# Side-chain preferences of a minibinder for a DUF3037 domain-containing protein

The target was a DUF3037 domain-containing protein.

Target sequence: MSGRTQGAGAQGAGTPQRGGDKPQRHVFEYALVRVVPRVERGEMFNAGVMVYCRAKSFAAALTHLDEAKLLTLDPGADVAGVRAALHAVEGLCGGGEGAGQAAGDDPGRRFRWLSAPRSAVVQPGPVHTGLTADPHAELERLLDVLVR

Starting binder: MRERLIEIGREIAKEKGVTDYDLEADENSVVITKYIDDGNDIELQIYVVLLPGKIEVHIFENDDDEAEVRIYPV

Modelled complex:
Amino acid sequence: MSGRTQGAGAQGAGTPQRGGDKPQRHVFEYALVRVVPRVERGEMFNAGVMVYCRAKSFAAALTHLDEAKLLTLDPGADVAGVRAALHAVEGLCGGGEGAGQAAGDDPGRRFRWLSAPRSAVVQPGPVHTGLTADPHAELERLLDVLVR
Amino acid sequence: MRERLIEIGREIAKEKGVTDYDLEADENSVVITKYIDDGNDIELQIYVVLLPGKIEVHIFENDDDEAEVRIYPV
């Protein structure tokens, strides 16, 4: 008895036995990291991705700042400040700088803290859920597709 | 469909005896999370995910990283 689903509602479901055949994919969550150079104008671009996968105890972020986009939206932007804020997201999400403010070393708490909606120059997008066999590879793929 | 995914999540939380949880939902998924008091640990986490032809639910309890999986019809 492992992974047995509620039988009455499942048609044709070949749920693997838990002890001998484990699922290849795990649920995960992700959110974009966006730069909004002037919050009052609401113009934005994608500059990173955060991923959380509980089954793998995984939380990490990768960022990529397109300085040309930033300066196009705000010629007076503090580029160094934006870069530093993006690096802080990477560090906090991955656990290298998880002070008590982010509820310690729990990767889910770090992800929830970083993905909470807020009006800031560097801010999260909505949280999305999916399935992946490899959250680290998924983070890299999402960065390439949605950011780069 | 969003309301049905929410109902599934809420019913499972009730079955587990958990109230006062956080719920986040979009068109295709619901995430329920309940933390243990002041700690960083999670008492209950439920993902309800709409997939082609089914709803797949992954339930995590306490510090167990192996999910109980349930499948519902669409």

All structures, and the effect of every edit, were computed predictions rather than measurements.

## 1. Tyrosine 47 to lysine

The predicted result of tyrosine 47 to lysine was weaker binding, so the starting binder remained the template. On binder strand 3, the tyrosine had rested against target Val27, Glu29 and Thr129 and hydrogen-bonded to Glu29. The mutant could not be placed reliably, suggesting that a charge complementary to Glu29 was no substitute for the ring.

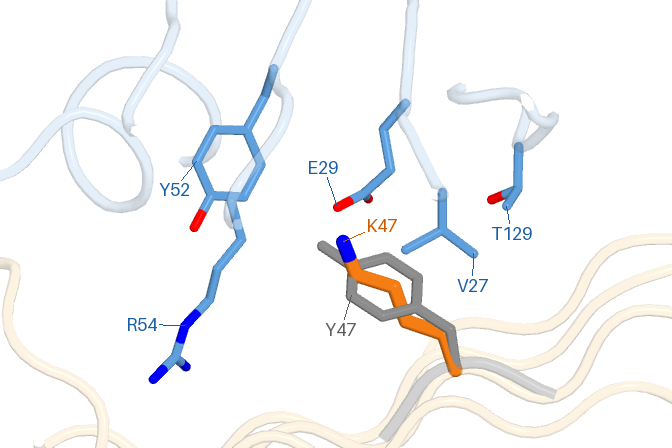
Tyrosine 47 (gray) to lysine (orange) on the template's pose, with target Val27, Glu29 and Thr129 (blue). Each close-up shows one of several predicted models, with close polar atoms joined by dashes; the description keeps to bonds found in a majority of the models.

## 2. Histidine 58 to arginine

Predicted binding with histidine 58 to arginine worsened. The strand 4 histidine had leaned on target Val27, whereas the mutant found no dependable pose. A long, charged side chain probably suited this nonpolar contact less than a compact ring.

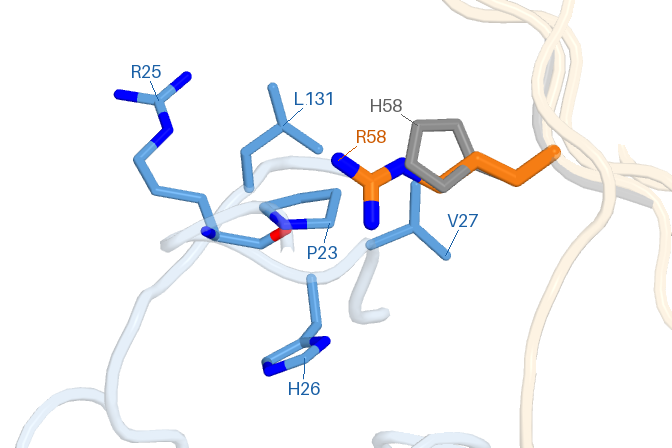
Histidine 58 to arginine on the template's pose, with target Arg25, Val27 and Leu131.

## 3. Isoleucine 42 to valine and isoleucine 71 to glutamate

Carrying isoleucine 42 to valine and isoleucine 71 to glutamate, the binder was predicted to bind better and became the template. Position 42, on strand 3, grazed target Arg54 before and after. As the pose shifted, position 71, on strand 5, traded a faint contact with target Thr15 for one with Gln17. These contacts did not explain the gain, and neither edit could be credited alone.

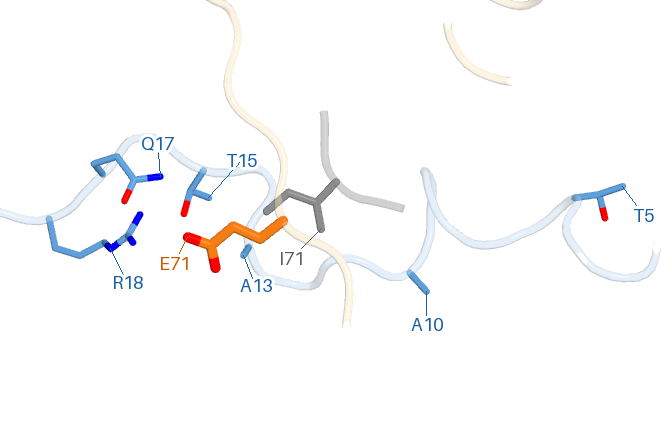
Isoleucine 71 to glutamate, with target Thr15, Gln17 and Arg18.

## 4. Aspartate 65 to asparagine

Aspartate 65 to asparagine seemed to enhance predicted affinity and was carried forward. This loop residue exchanged a salt bridge with target Arg54 for hydrogen bonds to both Arg54 and Ser57. An amide can donate as well as accept hydrogen bonds, which may have suited this pair.

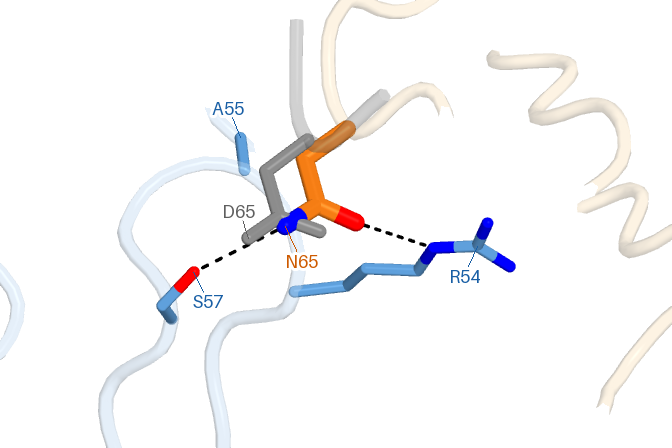
Aspartate 65 to asparagine, with target Arg54, Ala55 and Ser57.

## 5. Tyrosine 47 to isoleucine and phenylalanine 60 to methionine

For tyrosine 47 to isoleucine with phenylalanine 60 to methionine, the prediction was that binding deteriorated sharply. The tyrosine had covered target Val27 and Glu29, and the strand 4 phenylalanine target Val27, Arg54 and Ala55. No reliable pose remained, plausibly because flat aromatic surface was lost, although the two effects could not be separated.

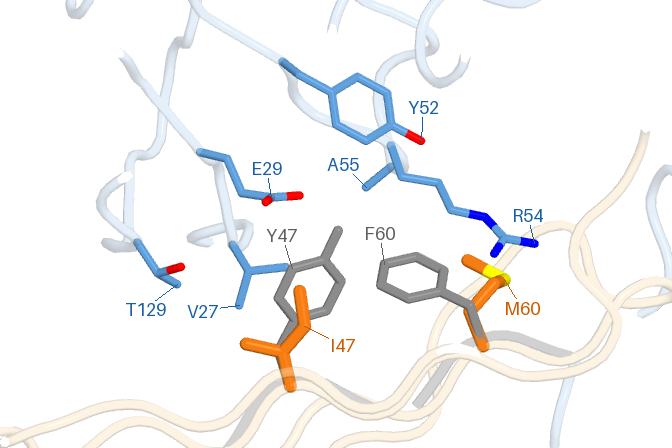
Tyrosine 47 to isoleucine and phenylalanine 60 to methionine on the template's pose, with target Val27, Glu29 and Arg54.

## 6. Aspartate 64 to asparagine and glutamate 71 to leucine

Modelled binding with aspartate 64 to asparagine and glutamate 71 to leucine worsened greatly. In a different pose, loop residue 64 lost its backbone hydrogen bond to target Arg54 and only brushed Leu131. Binder residue 71 lost its light contacts with target Thr15 and Gln17. Each edit removed a negative charge, and either could have been responsible.

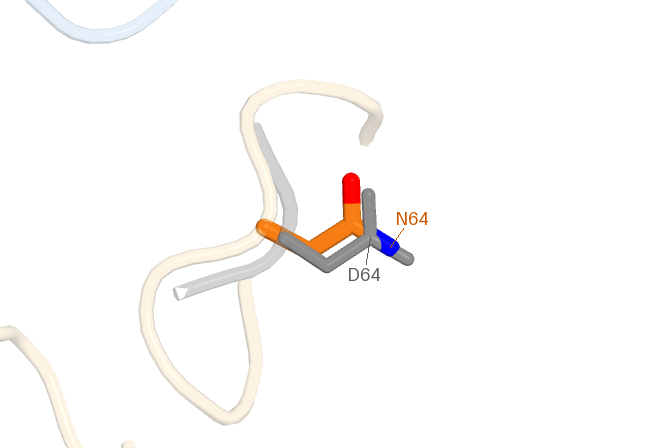
Aspartate 64 to asparagine, with the template laid onto the new pose.

## 7. Glutamate 61 to histidine

Carrying glutamate 61 to histidine, the binder was expected to bind worse than the template. Both side chains at this strand 4 position only skimmed target Arg54, so the contacts left the loss unexplained.

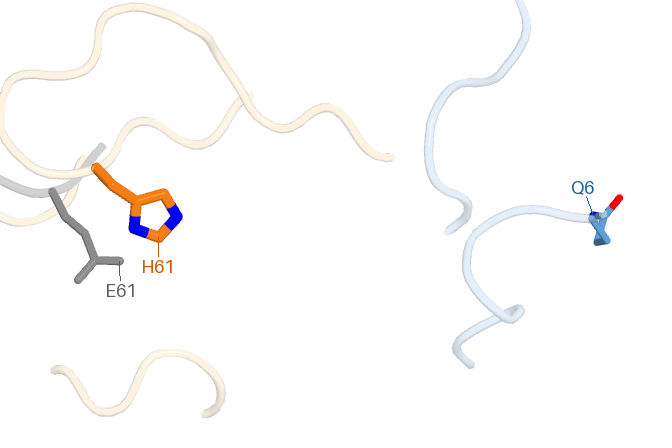
Glutamate 61 to histidine, with target Gln6.

## 8. Asparagine 65 to glutamate and arginine 70 to leucine

Asparagine 65 to glutamate with arginine 70 to leucine appeared to diminish computed affinity severely. Binder residue 65 lost its hydrogen bonds to target Arg54 and Ser57. The pose shifted, and residue 70 on strand 5, previously without a steady partner, met target Pro16 and Arg18. Binder Val69 and Glu71 gained backbone bonds to target Gly19 and Gln17, and binder Ile8 reached target Ala13, but these additions evidently did not compensate.

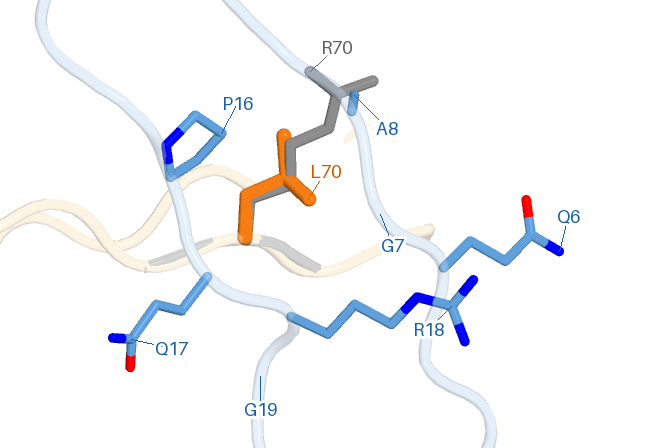
Arginine 70 to leucine, with target Pro16 and Arg18 and the template laid onto the new pose.

## 9. Glutamate 61 to tyrosine

The computed outcome of glutamate 61 to tyrosine was poorer binding. Like the glutamate, the ring made only marginal contact with target Arg54. As with histidine, lost negative charge may have mattered more than any direct contact.

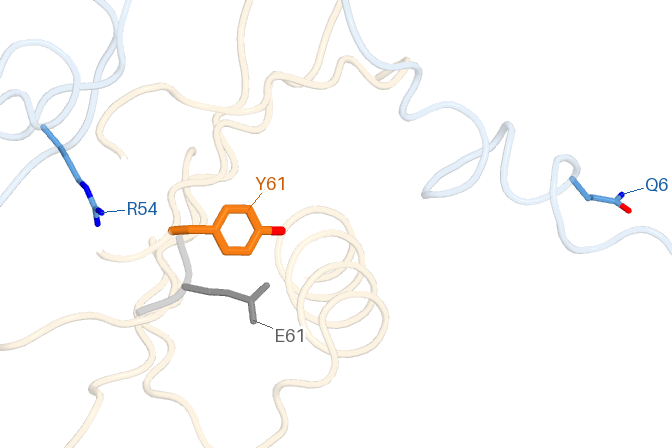
Glutamate 61 to tyrosine, with target Gln6 and Arg54.

## 10. Glutamate 56 to valine

Predicted binding with glutamate 56 to valine held, and the template was retained. The strand 4 glutamate had scarcely reached target Gln17 and Leu131, and the valine had no lasting partner. The position seemed to contribute little, although the mutant adopted a different pose.

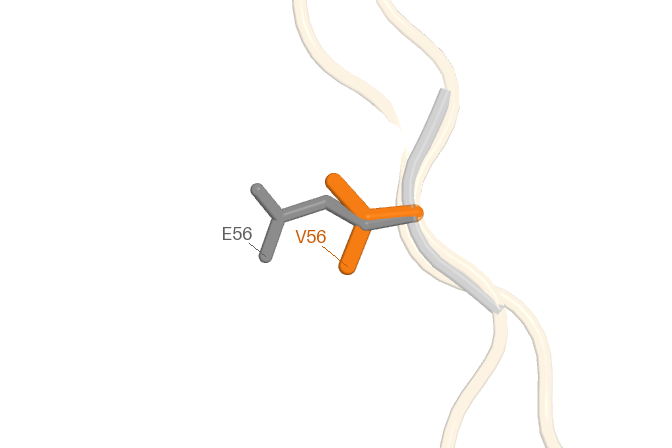
Glutamate 56 to valine, with the template laid onto the new pose.

## 11. Leucine 51 to methionine and phenylalanine 60 to aspartate

With leucine 51 to methionine and phenylalanine 60 to aspartate, the binder was predicted to bind far worse than the template. The strand 3 leucine had lain against target Leu131, and the phenylalanine against target Val27, Arg54 and Ala55. The mutant's placement was uncertain. A small acid would be a poor cover for nonpolar surface, but the methionine may also have contributed.

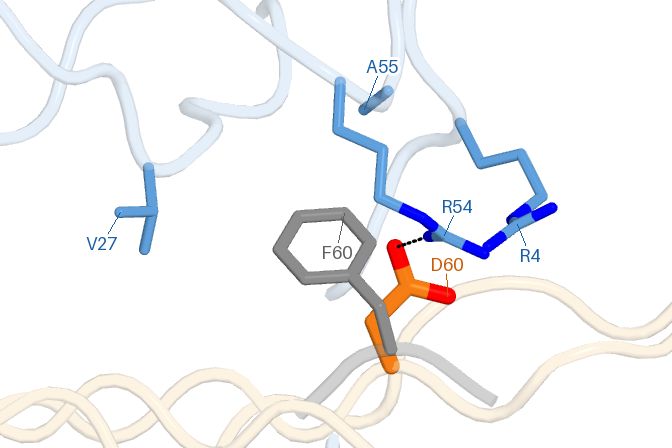
Phenylalanine 60 to aspartate, with target Val27, Arg54 and Ala55.

## 12. Asparagine 65 to glutamate

Asparagine 65 to glutamate alone seemed to reduce modelled affinity greatly. Hydrogen bonds to target Arg54 and Ser57 gave way to a glancing contact with Ala55, so this edit could have accounted for the loss in mutant 8. Since asparagine outperformed both acids, the site apparently preferred a short, neutral amide despite the nearby arginine.

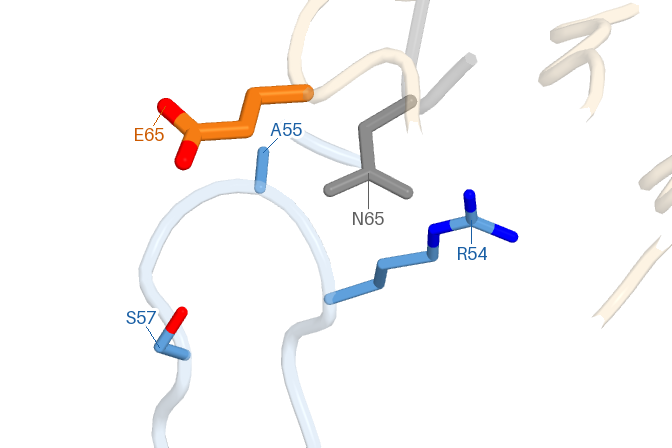
Asparagine 65 to glutamate, with target Arg54, Ala55 and Ser57.

## 13. Glutamate 61 to asparagine

For glutamate 61 to asparagine, the upshot was a steep fall in predicted binding. The glutamate had hardly touched target Arg54, yet the mutant had no trustworthy pose. All three replacements removed the acid and fared worse, suggesting a role in longer-range electrostatics or the binder's own fold.

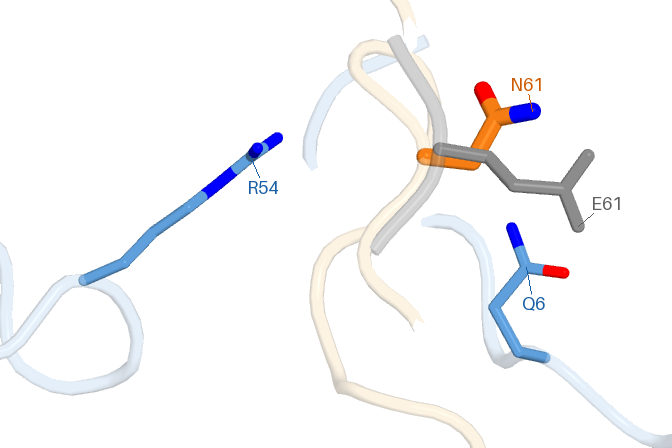
Glutamate 61 to asparagine on the template's pose, with target Gln6 and Arg54.

## 14. Valine 49 to threonine and histidine 58 to serine

Computed binding with valine 49 to threonine and histidine 58 to serine worsened drastically. The strand 3 valine had lightly touched target Val27 and Thr129, while the histidine had sat against target Val27 and Leu131. No convincing pose emerged. Small hydroxyl-bearing side chains probably matched this hydrophobic patch poorly, though neither edit was tested alone.

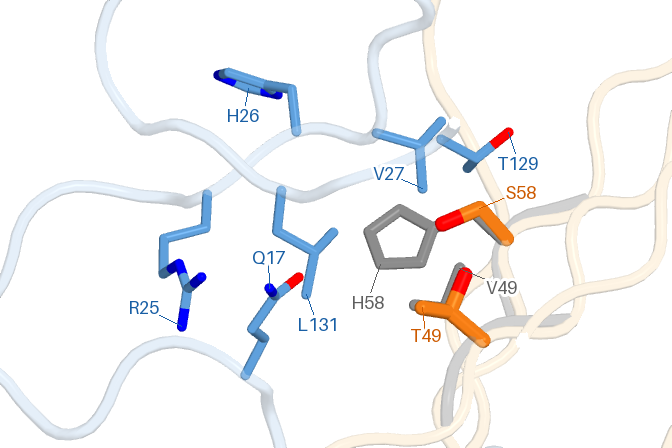
Valine 49 to threonine and histidine 58 to serine on the template's pose, with target Val27, Thr129 and Leu131.

## 15. Aspartate 26 to arginine

Carrying aspartate 26 to arginine, the binder was predicted to bind far better and became the template. The loop aspartate had made no stable target contact. Arginine formed a salt bridge with target Glu29, lay against Val127 and hydrogen-bonded to Thr129. Its length and positive charge probably let it engage an acidic site that aspartate could not. Elsewhere, the backbone of binder Asn40 gained a hydrogen bond to target Arg109.

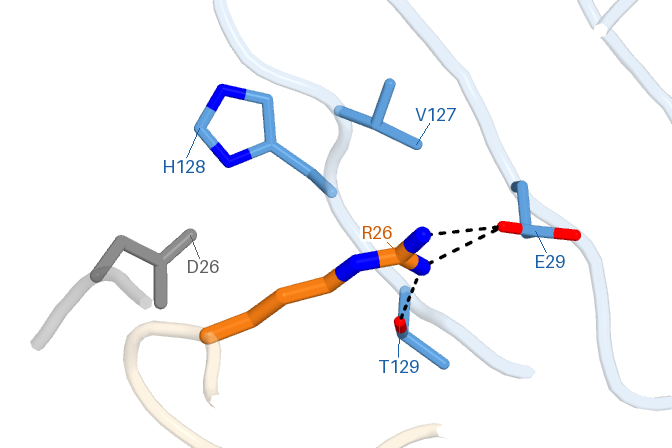
Aspartate 26 to arginine, with target Glu29, Val127 and Thr129.

## 16. Tyrosine 35 to glutamate

Tyrosine 35 to glutamate seemed to leave predicted affinity intact and was not adopted. On strand 2, packing against target Arg112 became a salt bridge, apparently an even exchange. Binder Asn40 now bonded to target Arg109 through its side chain instead of its backbone, and binder Val69 lost its packing with target Pro23.

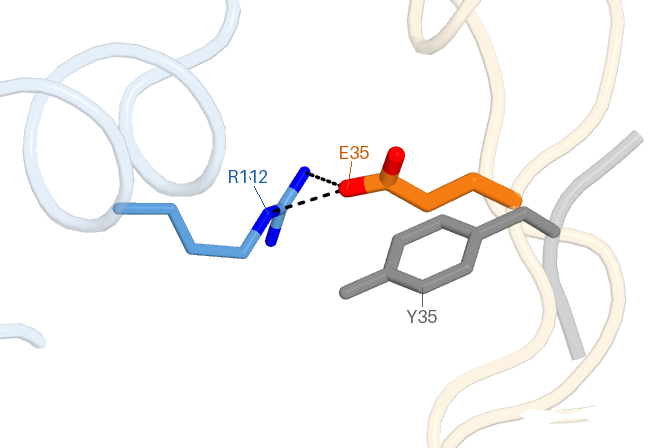
Tyrosine 35 to glutamate, with target Arg112.

## 17. Glutamate 11 to glutamine and glutamate 71 to aspartate

The prediction for glutamate 11 to glutamine with glutamate 71 to aspartate was that binding held steady, leaving the template unchanged. Binder residue 11, on helix 1, still touched target Gln11 and bonded to its backbone. Binder residue 71 kept its backbone bond with target Thr15 and its hydrogen bond to Gln17, against which it now also packed. These preserved bonds probably explained the tolerance.

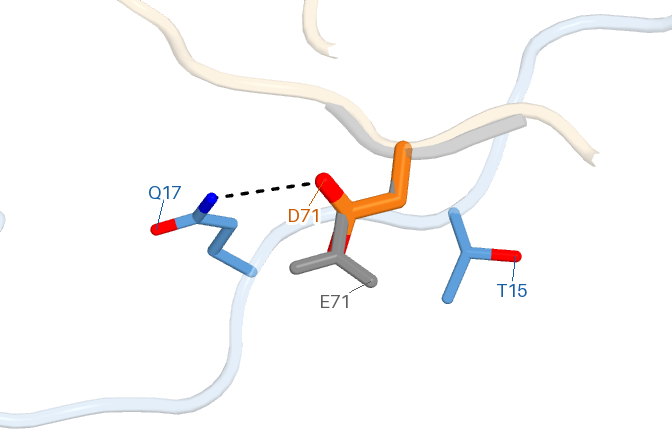
Glutamate 71 to aspartate, with target Thr15 and Gln17.

## 18. Valine 69 to isoleucine

Modelled binding with valine 69 to isoleucine held, and the edit was not kept. This strand 5 residue retained its packing and backbone pairing with target Gln17 but lost target Pro23, while binder His58 gained contact with target His26. Backbone pairing would plausibly be indifferent to one extra side-chain carbon.

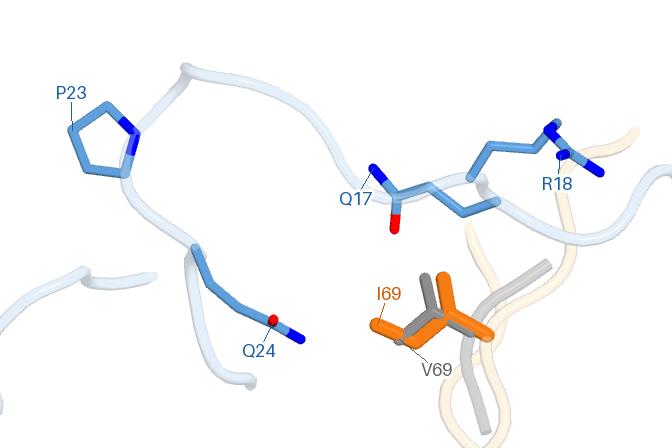
Valine 69 to isoleucine, with target Gln17 and Pro23.

## 19. Asparagine 40 to aspartate

Carrying asparagine 40 to aspartate, the binder was expected to bind like the template, which was retained. The strand 3 residue replaced its backbone bond to target Arg109 with packing and a salt bridge, and its backbone bonded to target Arg112. Binder Val69 lost its packing with target Pro23. Again, a new salt bridge in this region brought no net predicted benefit.

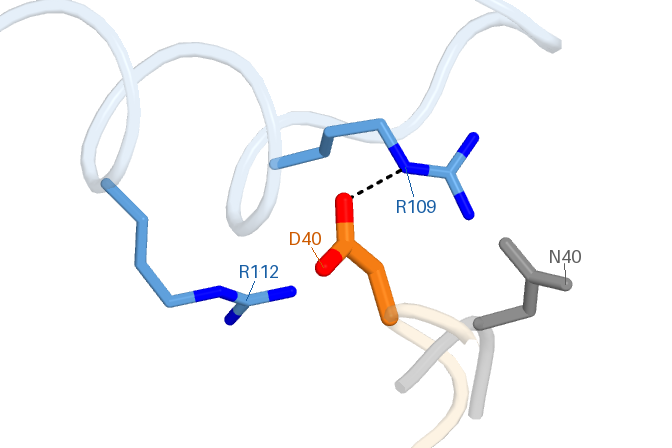
Asparagine 40 to aspartate, with target Arg109 and Arg112.

## The final design and the target's preferences

Mutant 15 ranked best overall and was predicted to bind far better than the starting binder, with a confidently modelled interface. It combined aspartate 26 to arginine, isoleucine 42 to valine, aspartate 65 to asparagine and isoleucine 71 to glutamate.

Final sequence: MRERLIEIGREIAKEKGVTDYDLEARENSVVITKYIDDGNDVELQIYVVLLPGKIEVHIFENDDNEAEVREYPV

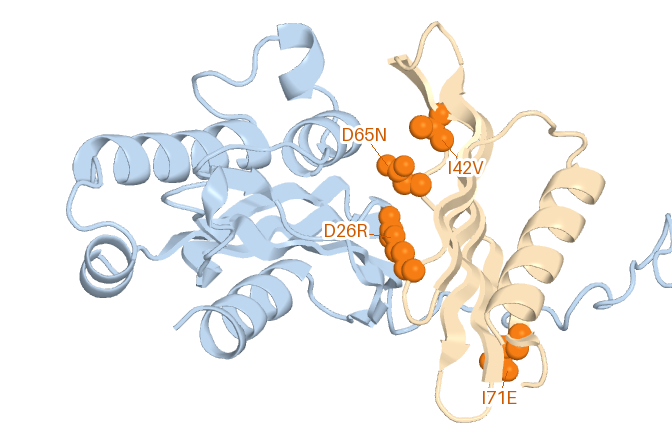
The final complex, with the target pale blue, the binder pale orange and side chains differing from the start as orange spheres.

The predictions favored a core of rings, binder Tyr47, His58 and Phe60, around target Val27, with binder Leu51 against target Leu131, although Phe60 and Leu51 were changed only in paired edits. Beside this core, they favored a long, positive side chain at binder position 26 for target Glu29 and Thr129, and a short, neutral amide at binder position 65 for target Arg54 and Ser57.

They also favored keeping binder Glu61 and, less certainly, an acid at 71, while positions 11, 35, 40, 56 and 69 tolerated the replacements tried. They disfavored removing the core rings, replacing Glu61, or placing an acid at 65 merely because a target arginine lay nearby.